Nanobody design against an HPt domain from Dubosiella newyorkensis

The target is the HPt domain-containing protein of Dubosiella newyorkensis, and the site is a surface built from helices. Its chemistry is mixed: greasy patches of valine, leucine and phenylalanine lie among glutamines and a good number of acidic side chains. A binder has to cover the greasy parts with well-fitting nonpolar groups, answer the acids with positive charge or hydrogen bonds, and avoid burying polar groups without partners. The binder is a nanobody, which reaches the site with three loops, CDR1, CDR2 and CDR3. The structures and the outcomes below all come from computation; no binding has been measured.

Target sequence: MYTLKDCFKELGGSYEEVRKRLPSDKMIVKFLKKFIDDPSFASLQEAIQNKDREQAFLAAHTLKGVCQNLGMHDLYMQANQLSDLLRHEWDEQGVLVFEETVPVYERAIQAIEKI

Starting nanobody: QVQLQESGGGLVQAGGSLRLSCAVSGSGILILQTDWYRQAPGKQRELVASLTLAGRTNYADSVKGRFTITRDNAKNTVYLQMNSLKPEDTAVYYCHANVLIFGRGSRTYDYWGQGTQVTVSS

Predicted starting complex, target first:
């Protein structure tokens, strides 16, 4: 049976650390399922397509915060790097990091869908 | 629905050139990577060239320096410029794309074209 501990292993995070901040497994599942509907990644995708630095930064920064709150460490690391790279100027390395972020995001969604 | 359509194949003499096109159609998509593959009679399909969203390219050793992959983002079209063609380049050429589809929990998918024949005569 697929557990929350299994899910957090796939997210690169710690179930125990998230459990300290959220009062129940039911609450953790609720918030993780809500992440599927979070618009930050789609906004980031659109901003990268349009080479819109400001919107890409804002979307990456929002995604970073959501991932941090939910214990989604692997995706948090990607979003943090994007946020830093795009904070002040357009940097083509941001497109490379976004390419790397796609599979991390996809794994996160797939892990959450299993709980 | 995403569809890939190749064009530009044909018959050419050795030393000649051809330009293949791959038009990607569909709404709500971002193309992460486009590839050209080829399959000669009796051979396995092989990667010829690839192009990522960031603009990184990779080429098979057998075509390096002769083939160039490029992209027109406004047209969602990828090109393979094939110069100094050899009879060994004779194959069916296939376009492949790894595509991120917008939506609830965006996902990647792989799409293939039907192929276009390239024949290089000696």
């Amino acid at each position: 049976m697929y557990t929350l501990k299994d899910c957090f292993k796939e997210l690169g995070g710690s179930y125990e650390e998230v459990r300290k901040r959220l009062p129940s497994d039911k609450m953790i599942v609720k918030f993780l399922k809500k992440f599927i509907d979070d618009p930050s990644f789609a906004s980031l995708q659109e901003a990268i397509q349009n080479k819109d630095r400001e919107q890409a930064f804002l979307a990456a920064h929002t995604l970073k915060g959501v991932c941090q709150n939910l214990g989604m460490h692997d995706l948090y690391m990607q979003a943090n790097q994007l946020s830093d790279l795009l904070r002040h100027e357009w940097d083509e390395q941001g497109v490379l990091v976004f390419e790397e972020t796609v599979p991390v995001y996809e794994r996160a969604i797939q892990a959450i869908e299993k709980i | 629905q995403v569809q890939l359509q190749e064009s530009g194949g044909g018959l050419v003499q050795a030393g000649g050139s051809l330009r293949l096109s791959c038009a990607v159609s569909g709404s709500g998509i971002l193309i992460l990577q486009t590839d050209w593959y080829r399959q000669a009679p009796g051979k396995q399909r092989e990667l010829v060239a690839s192009l990522t969203l960031a603009g990184r390219t990779n080429y098979a050793d057998s075509v390096k320096g002769r083939f160039t992959i490029t992209r027109d983002n406004a047209k969602n079209t990828v090109y393979l410029q094939m110069n100094s063609l050899k009879p060994e380049d004779t194959a069916v050429y296939y376009c492949h794309a790894n595509v991120l589809i917008f939506g609830r929990g965006s996902r990647t998918y792989d799409y293939w074209g039907q192929g276009t024949q390239v024949t290089v005569s000696s």

Numbering is sequential along each chain, not an antibody scheme. In the starting model, Leu30 and Leu32 of CDR1, Leu53 and Ala54 of CDR2, and Leu100 of CDR3 cover nonpolar parts of the target. Arg56, Arg104 and Arg107 form salt bridges with the target's Glu99, Asp37 and Glu113, and Thr108 hydrogen-bonds to its Glu106. Each trial is compared with the parent sequence, meaning the best design so far, and its mutations are kept only if the prediction improves.

1. This trial makes two mutations in CDR3: tryptophan in place of Phe102 and lysine in place of Arg107. Phe102 lies against the target's Gln45 and Glu46, while Arg107 pairs with Glu113. Predicted affinity falls sharply, and the parent sequence stays as it was. The model no longer places the binder reliably, so there are no new contacts to compare. Lysine keeps the positive charge, so the extra bulk of tryptophan may be the larger problem, but the pair cannot be separated.

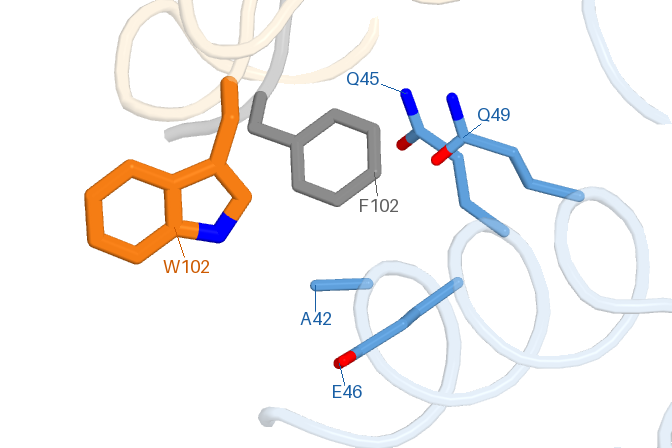
Tryptophan (orange) in place of Phe102 (gray), laid onto the earlier pose, with the target's Ala42, Gln45, Glu46 and Gln49 in blue. Here and below, any dashes link polar atoms that lie close in one sampled model; the text goes by what most predictions agree on, which may be fewer bonds.

2. Leucine in place of Ile29 in CDR1 is combined with valine in place of Ile101 in CDR3. Both old residues sit at the margin, Ile29 grazing the target's Gln49 and Ile101 its Gln45. The double mutant is predicted to bind better, and both mutations carry forward. The backbone of Leu29 now hydrogen-bonds to Gln49, while Val101 still only grazes Gln45. The new hydrogen bond may contribute, though the trial doesn't show which mutation matters.

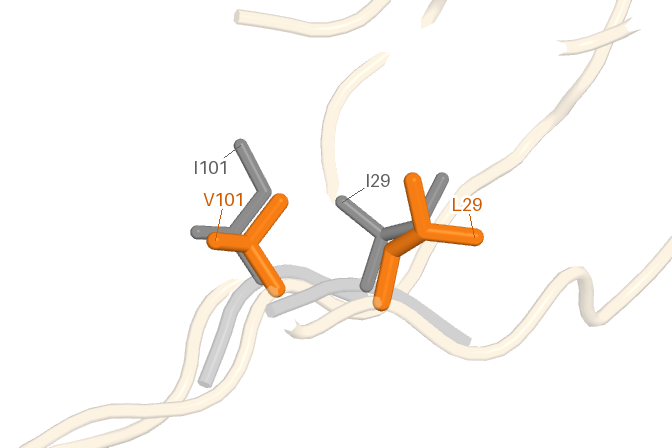
Leucine in place of Ile29 and valine in place of Ile101, with no target residue close enough to be drawn.

3. Valine replaces Leu32 in CDR1, and proline replaces Thr52 in CDR2. Leu32 rests on the target's Val102, and Thr52 makes slight contact with Glu99. The combination is expected to hurt binding badly, so neither mutation is kept. No dependable placement emerges from the model. Proline restricts the backbone and may disturb CDR2, but the shorter valine could equally be at fault.

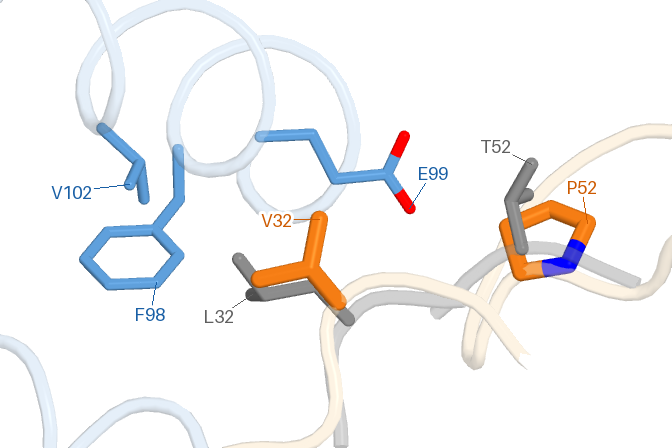
Valine in place of Leu32 and proline in place of Thr52, laid onto the earlier pose, near the target's Phe98, Glu99 and Val102.

4. Here serine takes the place of Phe102 in CDR3, alone. The phenylalanine lies against the target's Gln45 and Glu46. This single mutation is predicted to boost binding by a large margin, and it joins the parent sequence. Ser102 itself makes only light contact with Ala42 and Gln45. Elsewhere, Leu53 gains packing against Phe98, and the backbones of Gly105 and the target's Ile36 form a hydrogen bond, while Ser106 loses its hydrogen bond to Gln45. A plausible reading is that a small side chain lets the rest of the loop settle closer.

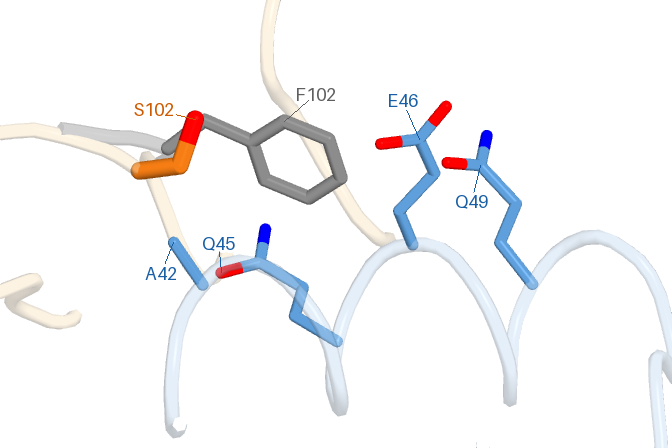
Serine in place of Phe102, with the target's Ala42, Gln45, Glu46 and Gln49.

5. Tryptophan in place of Leu32 in CDR1 comes together with serine in place of Gly105 in CDR3. Leu32 covers the target's Val102, and the backbone of Gly105 hydrogen-bonds with that of Ile36. The variant scores far below the parent sequence, which is unchanged. Its placement on the target is too uncertain to read contacts from. Tryptophan may be too large for the space leucine fills, although the change at Gly105 could also be responsible.

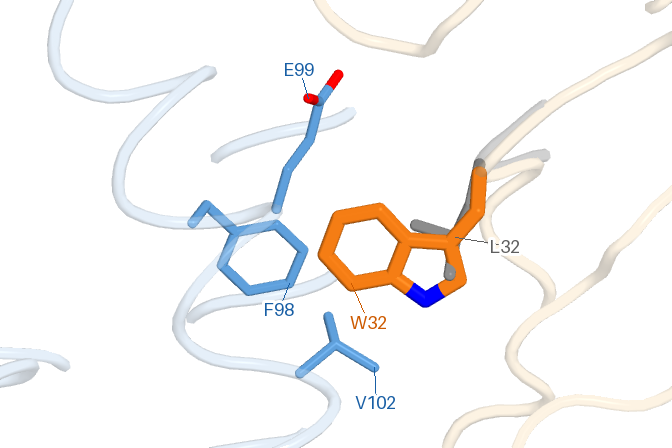
Tryptophan in place of Leu32, laid onto the earlier pose, with the target's Phe98, Glu99 and Val102.

6. Two CDR1 residues change: threonine in place of Gly28 and arginine in place of Leu32. Gly28 touches the target's Gln45 only lightly, and Leu32 packs against Val102. Predicted affinity drops a long way, and the mutations are dropped. Arg32 still lies on Val102, Thr28 has no lasting contact, Ser102 gains a hydrogen bond to Gln45, and Ala54 loses its packing on Val95. A charged side chain is a poor match for a nonpolar valine, which may explain part of the loss.

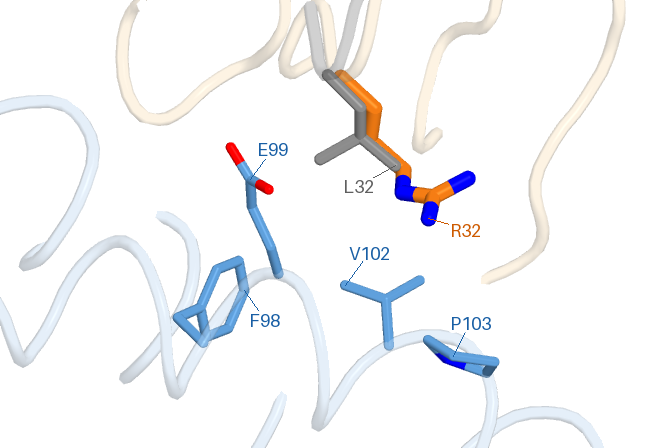
Arginine in place of Leu32, with the target's Phe98, Glu99, Val102 and Pro103.

7. Aspartate in place of Ser102 is the only mutation. The serine makes light contact with the target's Ala42 and Gln45. The change is predicted to diminish binding greatly, so serine stays. Asp102 grazes Gln45 alone, Arg104 no longer packs on Asp37, and the backbone hydrogen bond between Gly105 and Ile36 is gone. Adding negative charge beside an acidic surface is a likely cause.

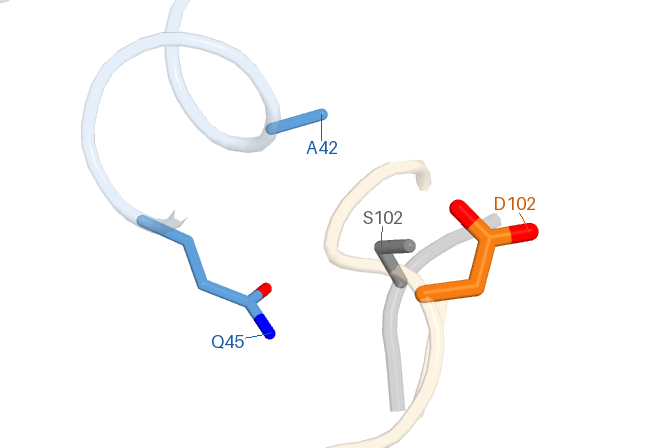
Aspartate in place of Ser102, with the target's Ala42 and Gln45.

8. Tyrosine in place of Leu30 in CDR1 is tried with phenylalanine in place of Leu53 in CDR2. Leu30 packs against the target's Gln45, Gln49 and Phe98; Leu53 packs against Val95, Phe98 and Glu99, and its backbone hydrogen-bonds to Glu99. The pair is predicted to bind much worse, and both leucines remain. Tyr30 keeps the old contacts and adds Ile48. Phe53 keeps the hydrogen bond and Val95, gains Gln49, and loses its packing on Phe98 and Glu99. Most contacts survive, so they don't account for so large a drop; two bulky rings may simply fit less well.

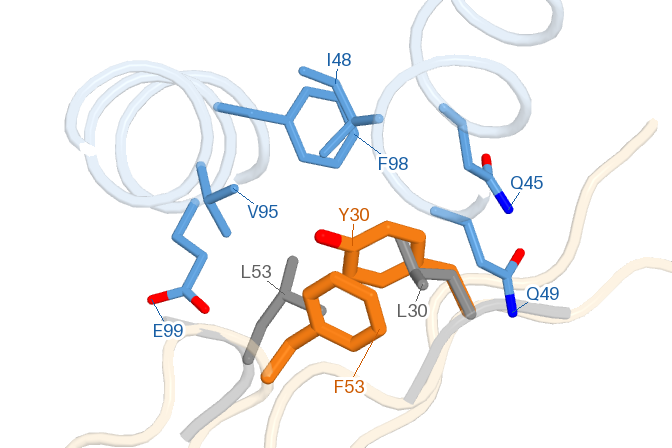
Tyrosine in place of Leu30 and phenylalanine in place of Leu53, with the target's Gln45, Ile48, Gln49, Val95, Phe98 and Glu99.

9. Isoleucine in place of Leu100 is a subtle mutation in CDR3. The leucine packs against the target's Phe41, Gln45, Phe98 and Val102, and its backbone hydrogen-bonds to Gln45. Even so, the variant scores far below the parent sequence, and leucine is retained. Ile100 loses both the packing on Phe98 and the backbone hydrogen bond, while Ser102 gains a hydrogen bond to Gln45. Since the two side chains are equally nonpolar, shape is the probable issue.

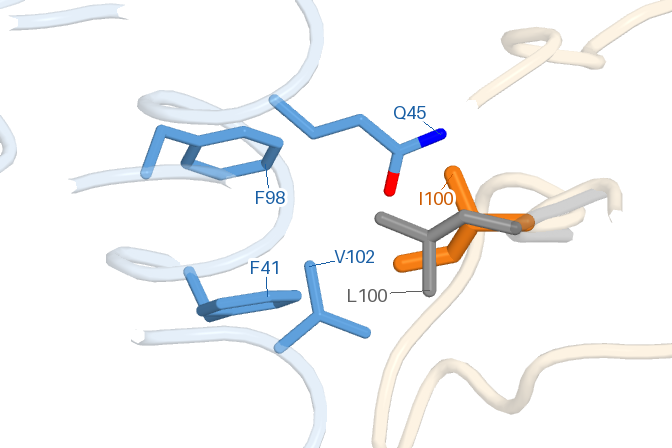
Isoleucine in place of Leu100, with the target's Phe41, Gln45, Phe98 and Val102.

10. Lysine in place of Arg56 tests a CDR2 position that, in the current model, packs on the target's Leu96. Predicted affinity is essentially unchanged, and the parent sequence keeps its arginine. Lys56 makes no lasting contact, and the backbone hydrogen bond between Gly105 and Ile36 disappears. Both side chains are positively charged, which may be what counts near the acidic Glu99.

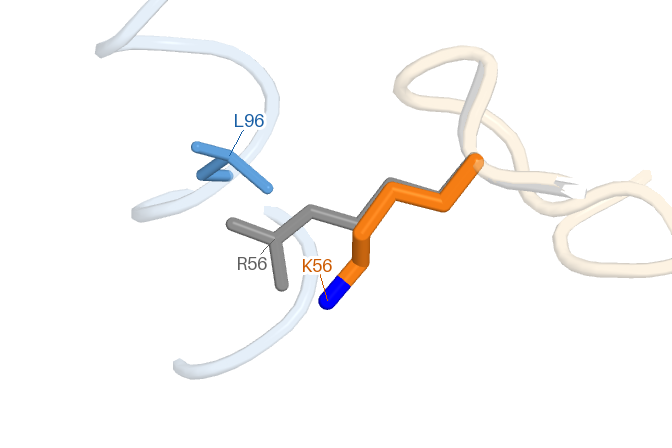
Lysine in place of Arg56, with the target's Leu96.

11. Methionine in place of Gly28 in CDR1 is paired with threonine in place of Ser106 in CDR3. Gly28 grazes the target's Gln45, and Ser106 packs on Phe41. The double mutant is predicted to bind worse, and it is set aside. Both new residues keep the old contacts, Ser102 gains a hydrogen bond to Gln45, and Arg104 loses its packing on Asp37. These small shifts offer no clear explanation, and the two mutations cannot be told apart.

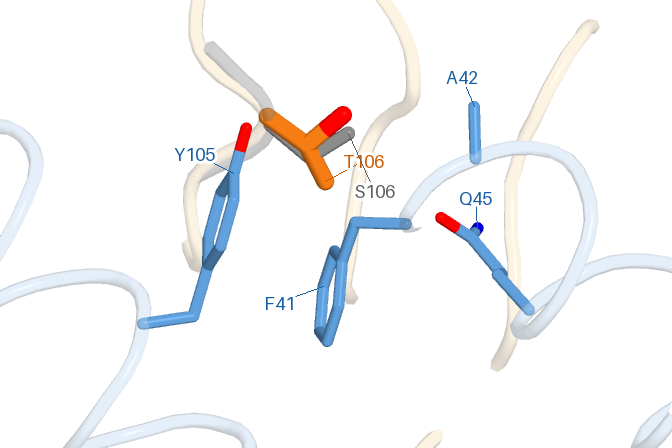
Threonine in place of Ser106, with the target's Phe41, Ala42, Gln45 and Tyr105.

12. Methionine now stands in place of Arg56, where the arginine packs on the target's Leu96. This is expected to hurt binding severely, and arginine stays. The model gives no trustworthy placement to inspect. Methionine is long and flexible but uncharged, so losing the positive charge, which lysine preserves, is the simplest explanation.

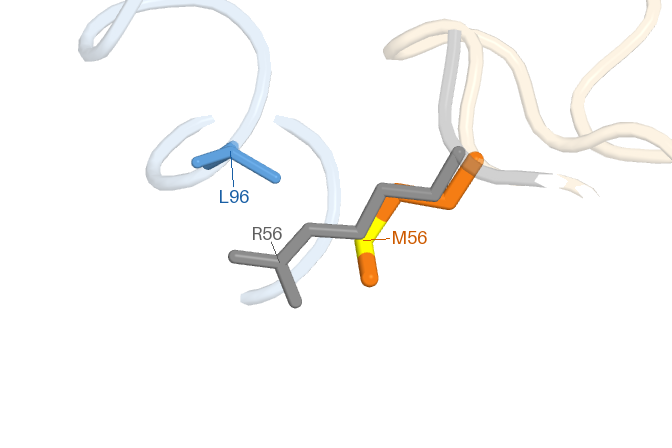
Methionine in place of Arg56, with the target's Leu96.

13. Serine in place of Val101 alters a CDR3 residue that only grazes the target's Gln45. Predicted affinity falls heavily, and valine remains. The backbone of Ser101 gains a hydrogen bond to Gln45, and that of Gly105 gains one to the target's Tyr105. Against this, Gly105 loses its backbone bond with Ile36, Arg104 its packing on Ile36, and Ser106 its packing on Phe41. A small polar side chain may support the loop less well than valine.

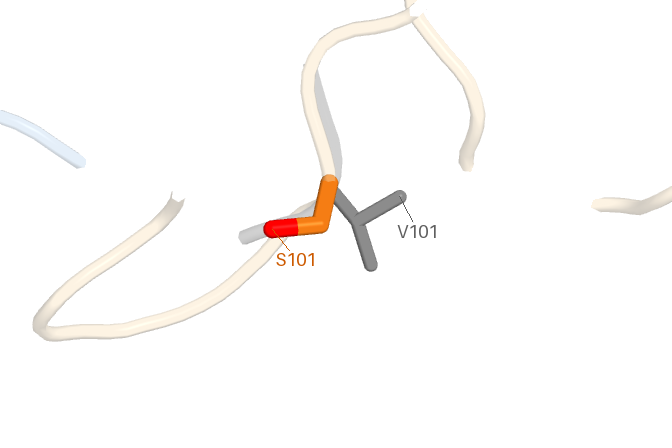
Serine in place of Val101, with no target residue close enough to be drawn.

14. Two CDR1 mutations are combined: valine in place of Gly28 and tyrosine in place of Leu30. Gly28 has a slight contact with the target's Gln45, whereas Leu30 packs on Gln45, Gln49 and Phe98. The variant is predicted to bind far worse, leaving the parent sequence as it was. Its position on the target cannot be modelled with confidence. Both new side chains are larger, so crowding is possible, but neither can be singled out.

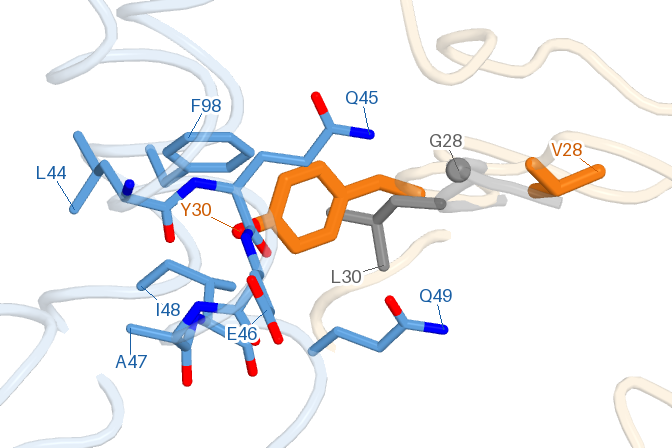
Tyrosine in place of Leu30 and valine in place of Gly28, laid onto the earlier pose, near the target's Gln45, Ile48, Gln49 and Phe98.

15. Threonine in place of Val101 swaps a methyl group for a hydroxyl at nearly constant size. The valine only grazes the target's Gln45. The mutation is predicted to weaken binding greatly, and it is not kept. Thr101 touches Gln45 as lightly as before, and the one listed loss is the backbone hydrogen bond between Gly105 and Ile36. Lysine at position 56 lost that same bond without a predicted penalty, so it hardly explains the result; the added polarity may matter more.

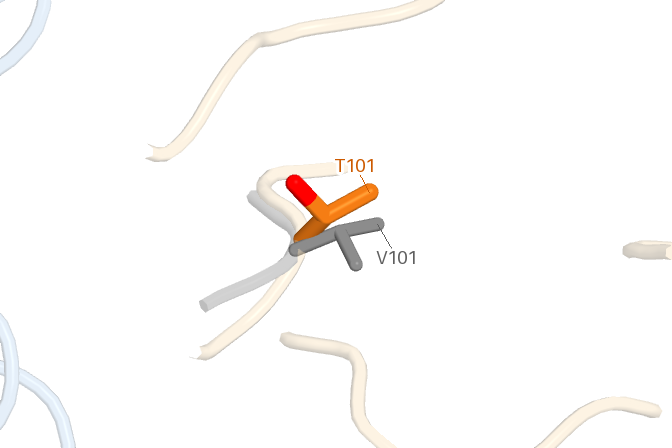
Threonine in place of Val101, with no target residue close enough to be drawn.

16. Isoleucine in place of Leu29 restores the starting residue, and valine replaces Ile31, also in CDR1. Leu29 hydrogen-bonds to the target's Gln49 through its backbone, and Ile31 has no lasting contact. The pair scores above the parent sequence, and both mutations are adopted. Ile29 keeps the backbone hydrogen bond, Val31 still stands clear of the target, and the backbone of Gly28 gains a hydrogen bond to Gln45. That extra bond may help, but credit cannot be divided between the two mutations.

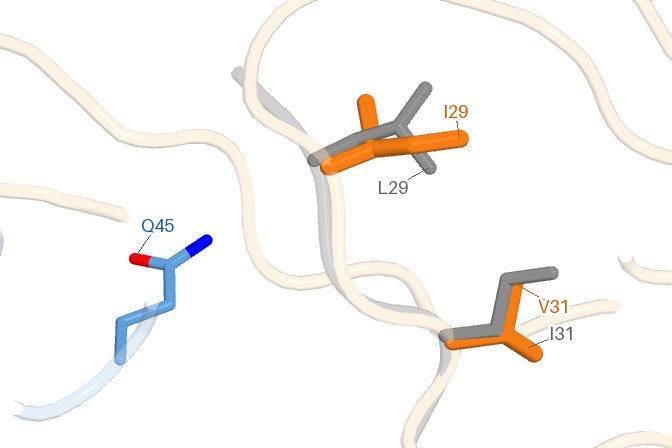
Isoleucine in place of Leu29 and valine in place of Ile31, with the target's Gln45.

The best design is therefore the product of this last trial. It differs from the starting nanobody by valine at 31, valine at 101 and serine at 102, and its predicted affinity is far higher.

Final nanobody: QVQLQESGGGLVQAGGSLRLSCAVSGSGILVLQTDWYRQAPGKQRELVASLTLAGRTNYADSVKGRFTITRDNAKNTVYLQMNSLKPEDTAVYYCHANVLVSGRGSRTYDYWGQGTQVTVSS

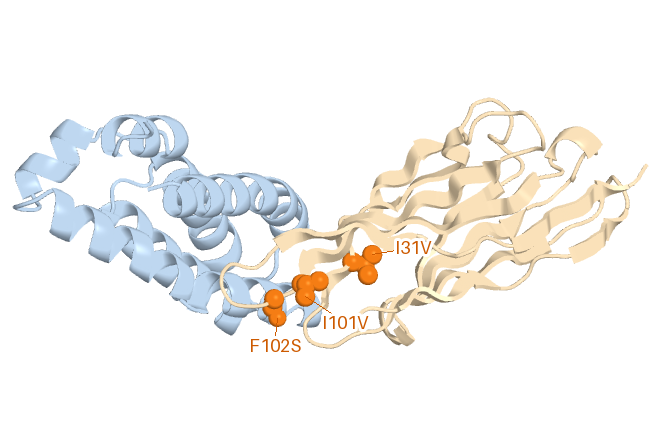
The whole final complex, with the target in pale blue, the binder in pale orange, and the side chains that differ from the start as orange spheres.

What this target wants from a binder, as far as the predictions go, is a snug nonpolar core ringed by positive charge. Leu100 is the clearest anchor: it spans Phe41, Gln45, Phe98 and Val102, and even isoleucine is predicted to be much worse. Leucine is also favored at 30, 32 and 53, but every change there came with a partner, so that lesson is less certain. Position 101 favors a nonpolar valine over serine or threonine, despite little direct contact. Position 102 favors a small, neutral serine over phenylalanine or aspartate.

Around that core, position 56 appears to need a positive charge, with lysine about as good as arginine and methionine far worse. Arg104 and Arg107 answer Asp37 and Glu113, and Thr108 hydrogen-bonds to Glu106. Of these, only Arg107 was varied, and only alongside another mutation, so their importance rests on the modelled contacts. Glycine at 28 is worth keeping for now, since every replacement tried there belonged to a pair that fared worse. The predictions advise against adding acidic groups facing this surface, polar groups at 101, and extra bulk where a small or well-fitted side chain already sits.